# A minibinder against the sheet face of a DUF2255 protein

The target is a DUF2255 family protein from Microbispora, or possibly one domain of it. The site is a face formed by several strands and neighbouring loops, with aromatic and aliphatic side chains interspersed with acidic ones.

Target sequence: MKGPQVARRPSPATVAAERLRAALEGRGVAADVHAGDGVALVSVWVDVVVWCEFGPDGWRYRWWTGRISPGTGRYVYTGCRADAVETAARRVADRYAEARRTHPLSPVVAERLASLPSPHSTASREH

Starting 64-residue minibinder: MKKSYVSVIKEMRDNGVSPYDQFLALLGLAYQPEGKPISKYPLTKEDIKKIEEIAKKYKKLVKR

This is the structural model for those sequences.
Amino acid sequence: MKGPQVARRPSPATVAAERLRAALEGRGVAADVHAGDGVALVSVWVDVVVWCEFGPDGWRYRWWTGRISPGTGRYVYTGCRADAVETAARRVADRYAEARRTHPLSPVVAERLASLPSPHSTASREH
Amino acid sequence: MKKSYVSVIKEMRDNGVSPYDQFLALLGLAYQPEGKPISKYPLTKEDIKKIEEIAKKYKKLVKR
Repeated sequence: MKGPQVARRPSPATVAAERLRAALEGRGVAADVHAGDGVALVSVWVDVVVWCEFGPDGWRYRWWTGRISPGTGRYVYTGCRADAVETAARRVADRYAEARRTHPLSPVVAERLASLPSPHSTASREH
Repeated sequence: MKKSYVSVIKEMRDNGVSPYDQFLALLGLAYQPEGKPISKYPLTKEDIKKIEEIAKKYKKLVKR
């Protein structure tokens, strides 16, 4: 009678990615999930891609901080455990806001995003 | 020896490819051949050209 969707059982990486996408949507941030070979990513913006991968301490979210190490010239990544999904979503949303300021959407799309209720629902927007 | 496009992009990351170029690769490898509206991103003509070059270069390494 029932089967789980057994032919389509998602990998743990996909599960972590879907949970992060849902948490980002709750914060008004659109994102897409991509997965394969036990690896997944959540695409948020042009240089905001969150990797969902297995590490020494279990499943983790990892993303670029927007910073380059002054000593090595490498892209500095940060992350947190995948079971801390709301913390990851908050930090990724903060990174998205930074990235958007430095590489904005087209003017039409940027205006729609600036109208989202979360950042200005209380007071800040001037008409 | 083909891989998912996600694995190909992960190898690019592991080899120090910039996060921006990882995103261009995602656009080129994930949305083929029926392209999605990439015009919603603030991409230059050079970025679009690079998307096409990345897709050509890595397509044969990618499984569906």

Nothing here is measured: all structures and binding outcomes are computed predictions. Each step makes replacements in the parent sequence, meaning the best design so far, and is compared with it.

## The two helices and flanking loops

Step 1 combines L26H and P42N, and the variant is predicted to be a weaker binder than the parent sequence. Binder His26 keeps leucine's contact with target His34. Binder Pro42, however, rests against the target's Trp45, Val46, His103 and Leu105, whereas asparagine only grazes Leu105. Losing this largely nonpolar contact may explain the decline.

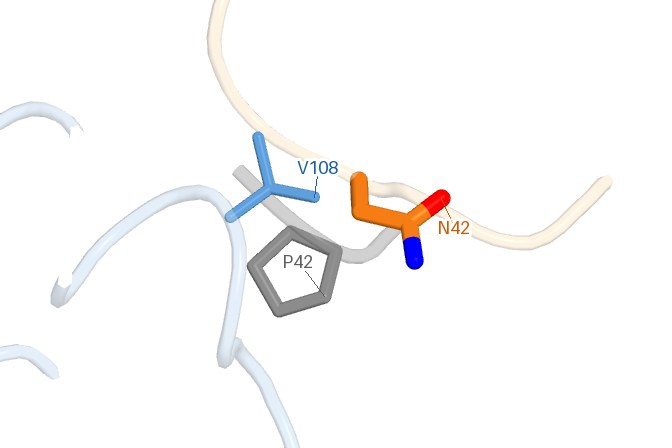
P42N near target Val108, with the old side chain gray, the new one orange and target residues blue. Here and below, any dashes link polar atoms that lie close in one sampled model; the text goes by what most predictions agree on, which may be fewer bonds.

With S18L and Y20E in step 2, predicted affinity sinks far below that of the parent sequence. The binder's Ser18 and Tyr20 originally touch target Tyr75 and Val46, respectively, but the variant cannot be placed reliably. Glutamate near target Asp47 could be repelled, although the leucine may also contribute.

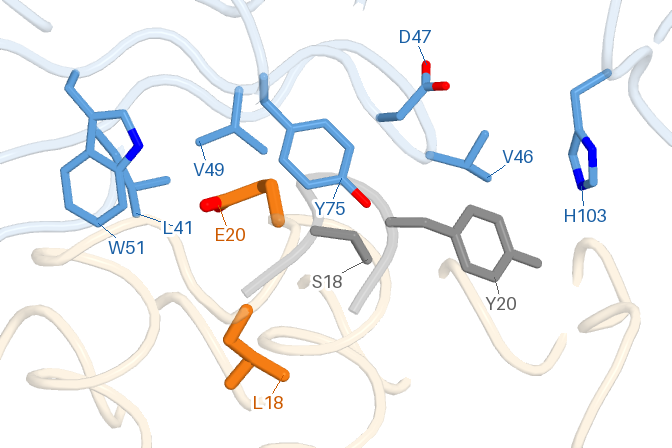
S18L and Y20E overlaid on the earlier pose, near target Val46, Asp47 and Tyr75.

Following R13L and P42V in step 3, the binder is expected to bind much more weakly. Binder Leu13 still lies against target Trp51 and Tyr77 but cannot form arginine's salt bridge to target Glu53. Binder Val42 loses proline's contacts, the pose moves, and binder Tyr41 leaves the target's Trp45 and Val46.

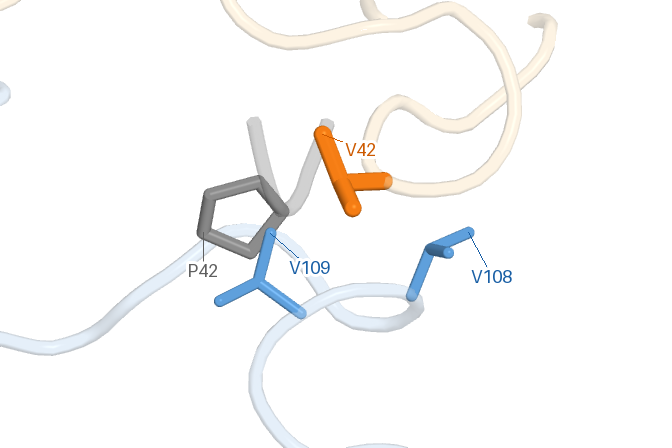
P42V beside target Val108 and Val109.

Step 4, V6R with F23H, is predicted to leave the binder far less able to bind. In the parent sequence, binder Val6 sits against the target's His34, Ala35, Val39 and Ala40, while binder Phe23 covers target Trp45 and Val46. No dependable pose emerges, plausibly because both nonpolar contacts now receive polar side chains.

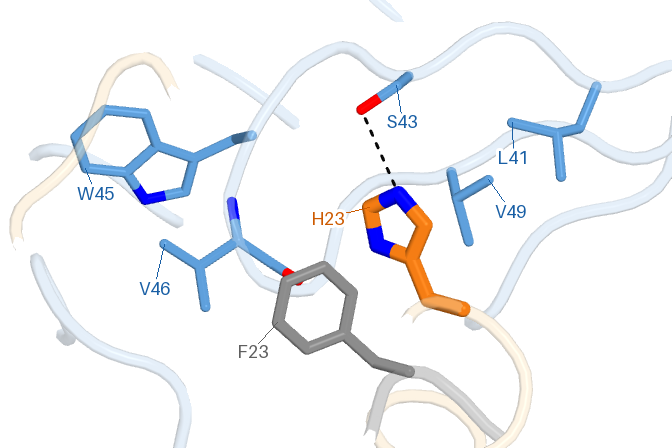
F23H among target Ser43, Trp45, Val46 and Val49.

Step 5 brings S7Q and P19D, and modelled binding improves. Binder Gln7 still touches target Asp37 but lacks serine's hydrogen bond. Binder Asp19 retains proline's contacts with target Asp47 and Trp64, and trades target Tyr75 for a hydrogen bond to Tyr77. Binder Val6 also reaches target Trp51, and binder Phe23 reaches target Ser43. The gain may reflect this broader settling, and neither replacement can be credited alone. Both are carried forward.

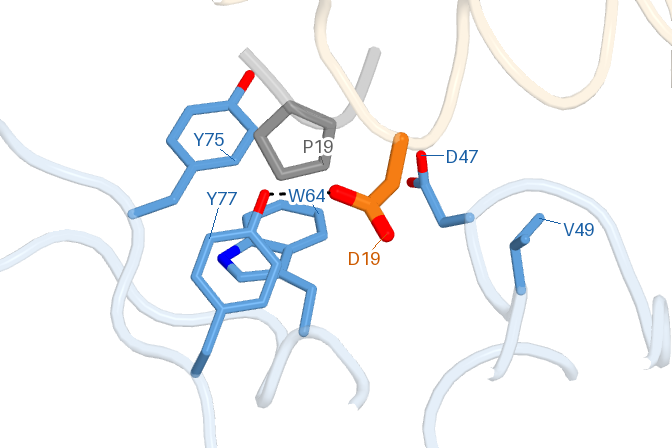
P19D with target Asp47, Trp64, Tyr75 and Tyr77.

## The second helix and the loop beyond it

For step 6, there is reason to expect that Q22R with Y31F makes binding much weaker. In the new parent sequence, binder Gln22 hydrogen-bonds to target Trp51, and binder Tyr31 to the target's Asp32, His34 and Ser43. The variant has no trustworthy pose. Phenylalanine lacks the hydroxyl for that network, and arginine may fit poorly beside the tryptophan.

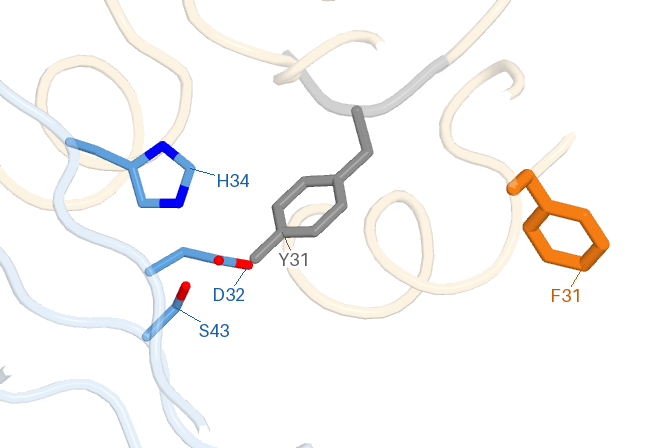
Y31F overlaid on the earlier pose, beside target Asp32, His34 and Ser43.

The F23G and Y31F variant of step 7 is a far weaker predicted binder than the parent sequence. Glycine removes the ring that spans the target's Ser43, Trp45, Val46 and Val49, and tends to destabilize helices too. With the binder's Tyr31 hydroxyl also gone, the pose is again unresolved.

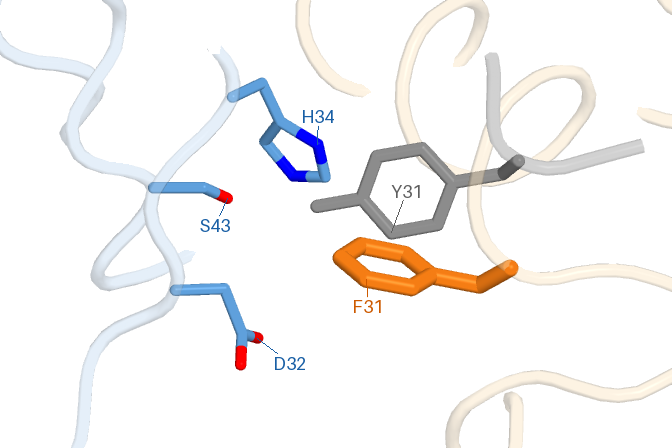
Y31F near target Asp32, His34 and Ser43.

With Q7R and Y41M in step 8, affinity is expected to fall far below that of the parent sequence. Binder Gln7 normally meets target Asp37, and binder Tyr41 lies on target Trp45 and Val46. The variant yields no reliable arrangement. Arginine might seem suited to an acidic neighbour, so losing the flat aromatic ring is the more obvious suspect, though unproven.

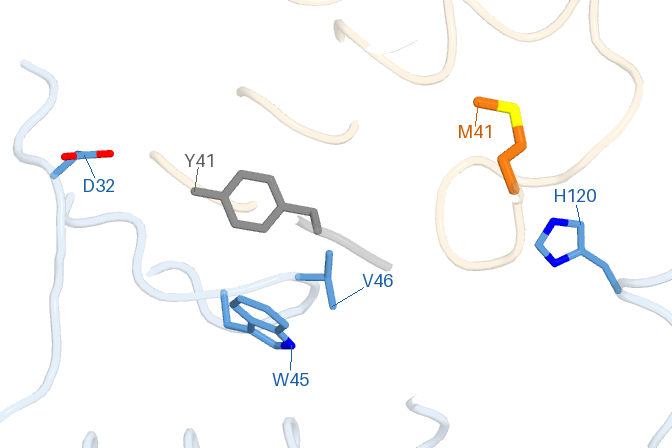
Y41M overlaid on the earlier pose, near target Trp45 and Val46.

Following Y20R and P37D in step 9, the binder is predicted to bind more strongly. Binder Arg20 keeps tyrosine's contact with target Val46 and forms a salt bridge to target Asp47 in place of a backbone hydrogen bond. Arginine's hydrocarbon stem and charged tip suit such a mixed surface. Binder position 37 makes no lasting target contact either way, so the salt bridge is the likelier cause, though it is not tested separately. Both replacements join the parent sequence.

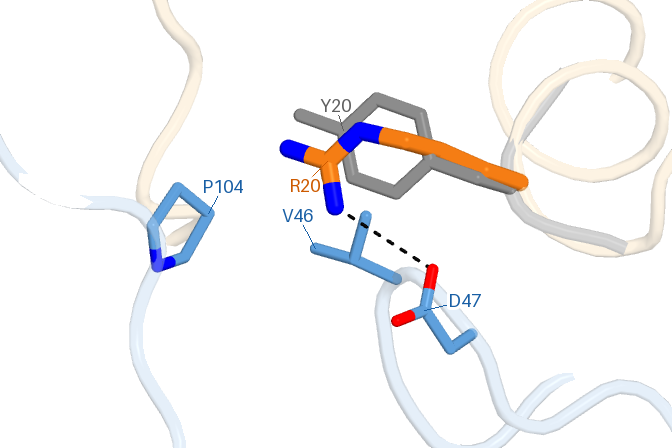
Y20R beside target Val46, Asp47 and Pro104.

## The ends of the second helix and adjoining loops

Step 10, D19P with E34K, is predicted to leave the binder about as able to bind as before. The restored proline touches target Trp64 and Tyr75 and gives up the hydrogen bond to target Tyr77, which binder Gln22 now supplies, perhaps in compensation. Binder position 34 has no stable contact before or after. The parent sequence is retained.

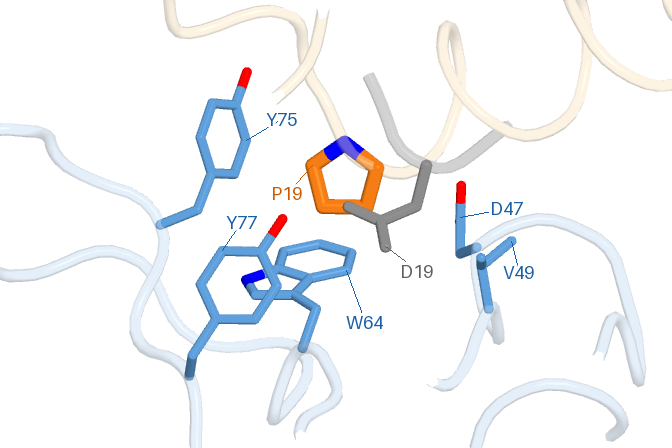
D19P with target Trp64, Tyr75 and Tyr77.

Step 11 pairs D19P with P42M, and modelled binding roughly holds. Binder Gln22 again takes over the bond to target Tyr77. Binder Met42 keeps target Trp45, exchanges Val46 for Leu105, and makes a backbone hydrogen bond with target His103. Aspartate at binder position 19 thus seems dispensable in these combinations, but the parent sequence stays.

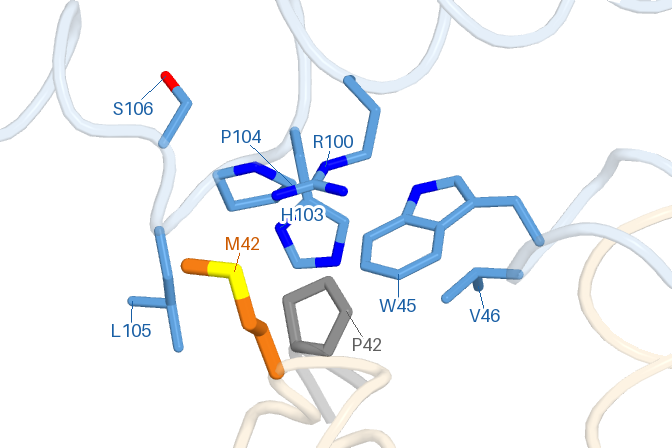
P42M near target Trp45, His103 and Leu105.

In step 12, E34K with K40E is expected to make binding weaker. Binder Lys34 now brushes target Asp32, while binder position 40 skims target Trp45 as either residue. Such light contacts explain little, but binder Tyr31 loses its hydrogen bond to target His34, suggesting an indirect effect.

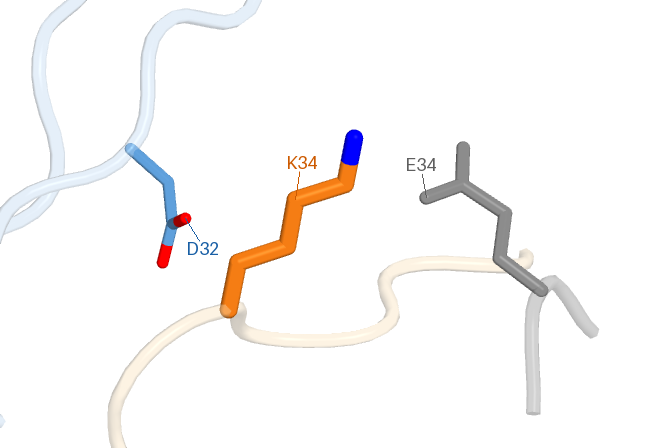
E34K beside target Asp32.

Set against the parent sequence, the V17A and K40E variant of step 13 is predicted to be a much weaker binder. Binder position 17 has no persistent target contact, and position 40 loses only a faint one. Yet the binder shifts, separating its Asp19, Arg20 and Phe23 from the target's Tyr77, Val46 and Val49, respectively. These loop residues may help position the second helix.

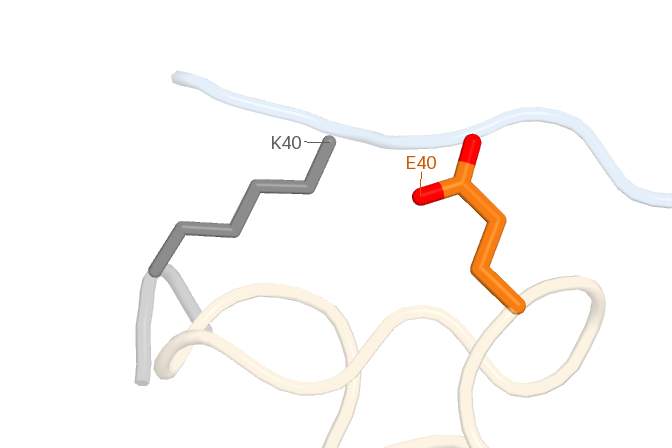
K40E, with no target residue close enough to be drawn.

With E34K and P42M in step 14, computed affinity drops below that of the parent sequence. Binder Lys34 makes no steady contact. Binder Met42 now lies on target His103 and Leu105, abandoning both Trp45 and Val46. Keeping the tryptophan contact, as in step 11, may matter.

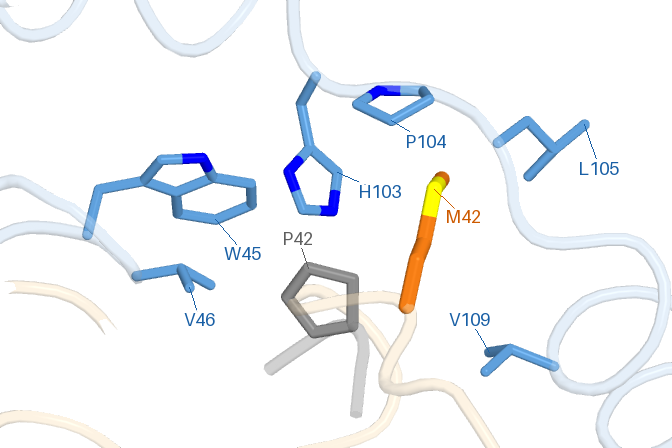
P42M among target Trp45, Val46, His103 and Leu105.

Following E34K and G35A in step 15, predicted binding is weaker. Neither position engages the target steadily before or after, but binder Tyr31 loses its packing against target Asp32 and its hydrogen bond to target Ser43. Glycine permits backbone angles that alanine disfavors, so the turn beyond the helix may be strained.

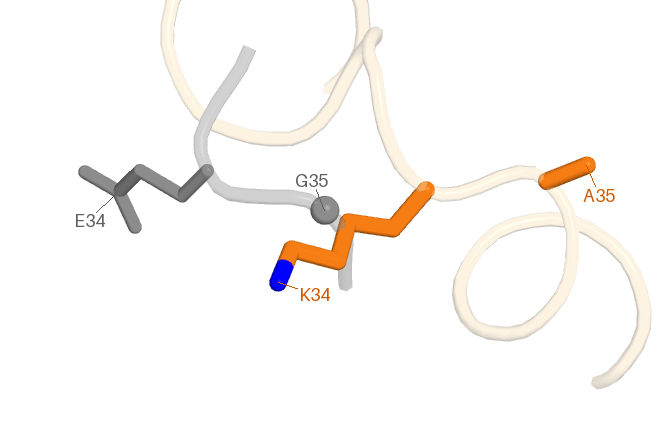
E34K and G35A, with no target residue close enough to be drawn.

## The binder's aromatic side chains

Step 16, F23L with Y31F, is predicted to leave the binder far less able to bind. Binder Leu23 touches only target Val46, losing Ser43, Trp45 and Val49. Binder Phe31 still rests on target Asp32 and His34 but makes none of tyrosine's hydrogen bonds. A new salt bridge from binder Lys40 to target Asp32 apparently cannot compensate.

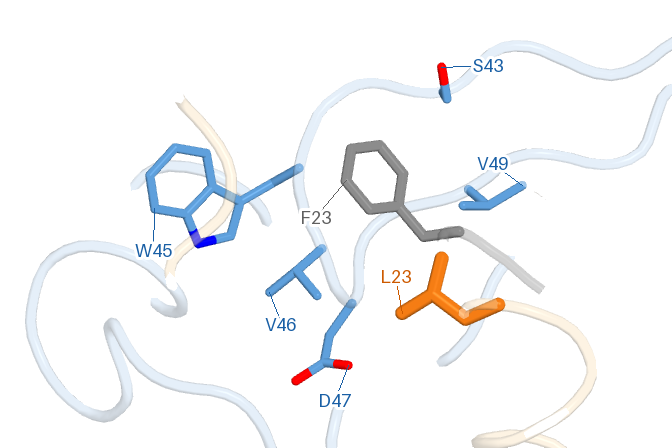
F23L with target Ser43, Trp45, Val46 and Val49.

Step 17 brings R20V and Y31V, and modelled binding worsens sharply. Binder Val20 touches target Val108 instead of Val46 and cannot pair with target Asp47. Binder Val31 scarcely reaches target His34. Both valines seem too short and too nonpolar to stand in for the side chains they replace.

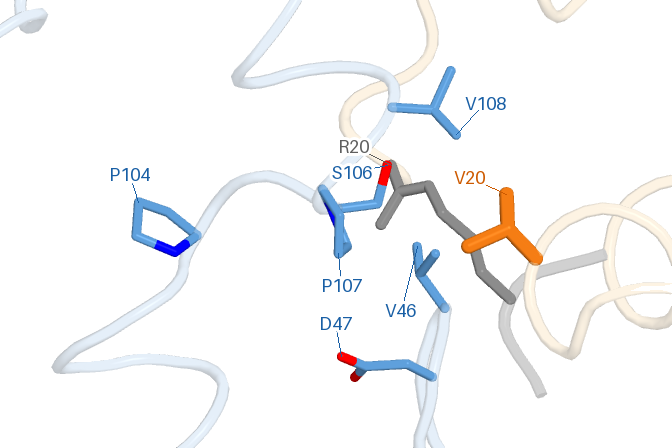
R20V near target Val46, Asp47 and Val108.

For step 18, there is reason to expect that Y31H with K40F makes binding weaker. Binder Phe40 settles against target Trp45, which lysine only brushes, but binder His31 keeps no steady target contact. Histidine can form hydrogen bonds, yet it probably lacks tyrosine's reach.

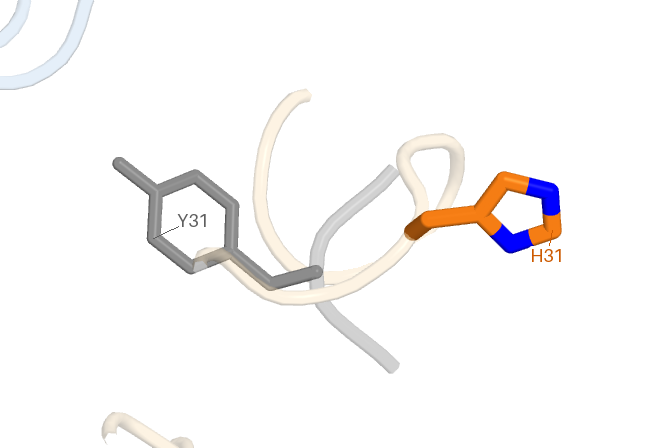
Y31H, with no target residue close enough to be drawn.

The Y5F and F23M variant of step 19 is a far weaker predicted binder than the parent sequence. Binder Phe5 still touches target His34 but loses the hydrogen bond. Binder Met23 keeps the target's Ser43, Val46 and Val49 but misses Trp45, and the salt bridge from binder Arg20 to target Asp47 disappears. Even chemically conservative replacements may, together, undo several contacts.

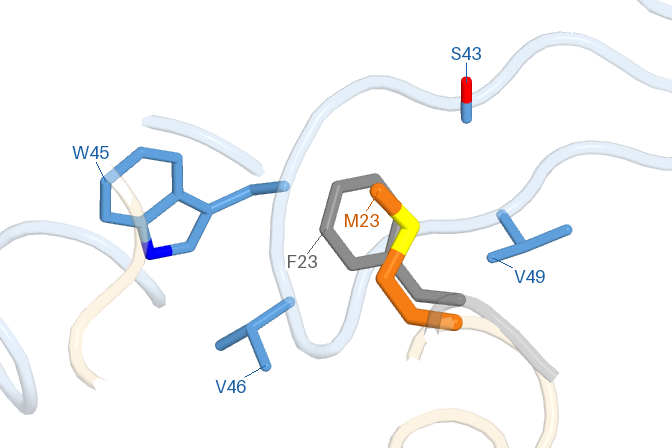
F23M among target Ser43, Trp45, Val46 and Val49.

## The whole interface

The best design is that of step 9, carrying S7Q, P19D, Y20R and P37D. It has a confidently modelled interface and is predicted to bind far better than the starting design.

Final sequence: MKKSYVQVIKEMRDNGVSDRDQFLALLGLAYQPEGKDISKYPLTKEDIKKIEEIAKKYKKLVKR

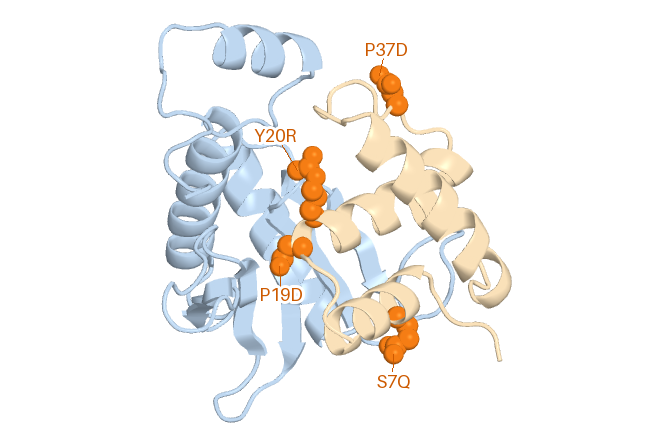
The final complex, with the target pale blue, the binder pale orange and side chains that differ from the start as orange spheres.

Because replacements come in pairs, preferences at single positions remain inferences. The predictions favor nonpolar cover for the target's Trp45 and Val46, supplied by the binder's Phe23, Tyr41 and Pro42, and a small hydrophobic residue at binder position 6 against target Val39 and Trp51. They favor tyrosines at binder positions 5 and 31, whose hydroxyls can bond around target His34, and arginines at binder positions 13 and 20 to pair with target Glu53 and Asp47. Binder Gln22 supplies a hydrogen bond to target Trp51, while binder position 19 accommodates aspartate or proline.

The predictions argue against giving up the ring at binder position 23, removing the hydroxyl at position 31, or putting an acidic or short side chain at position 20. They also discourage treating the binder's loops as free to vary, since changes with little direct target contact can coincide with lost contacts elsewhere.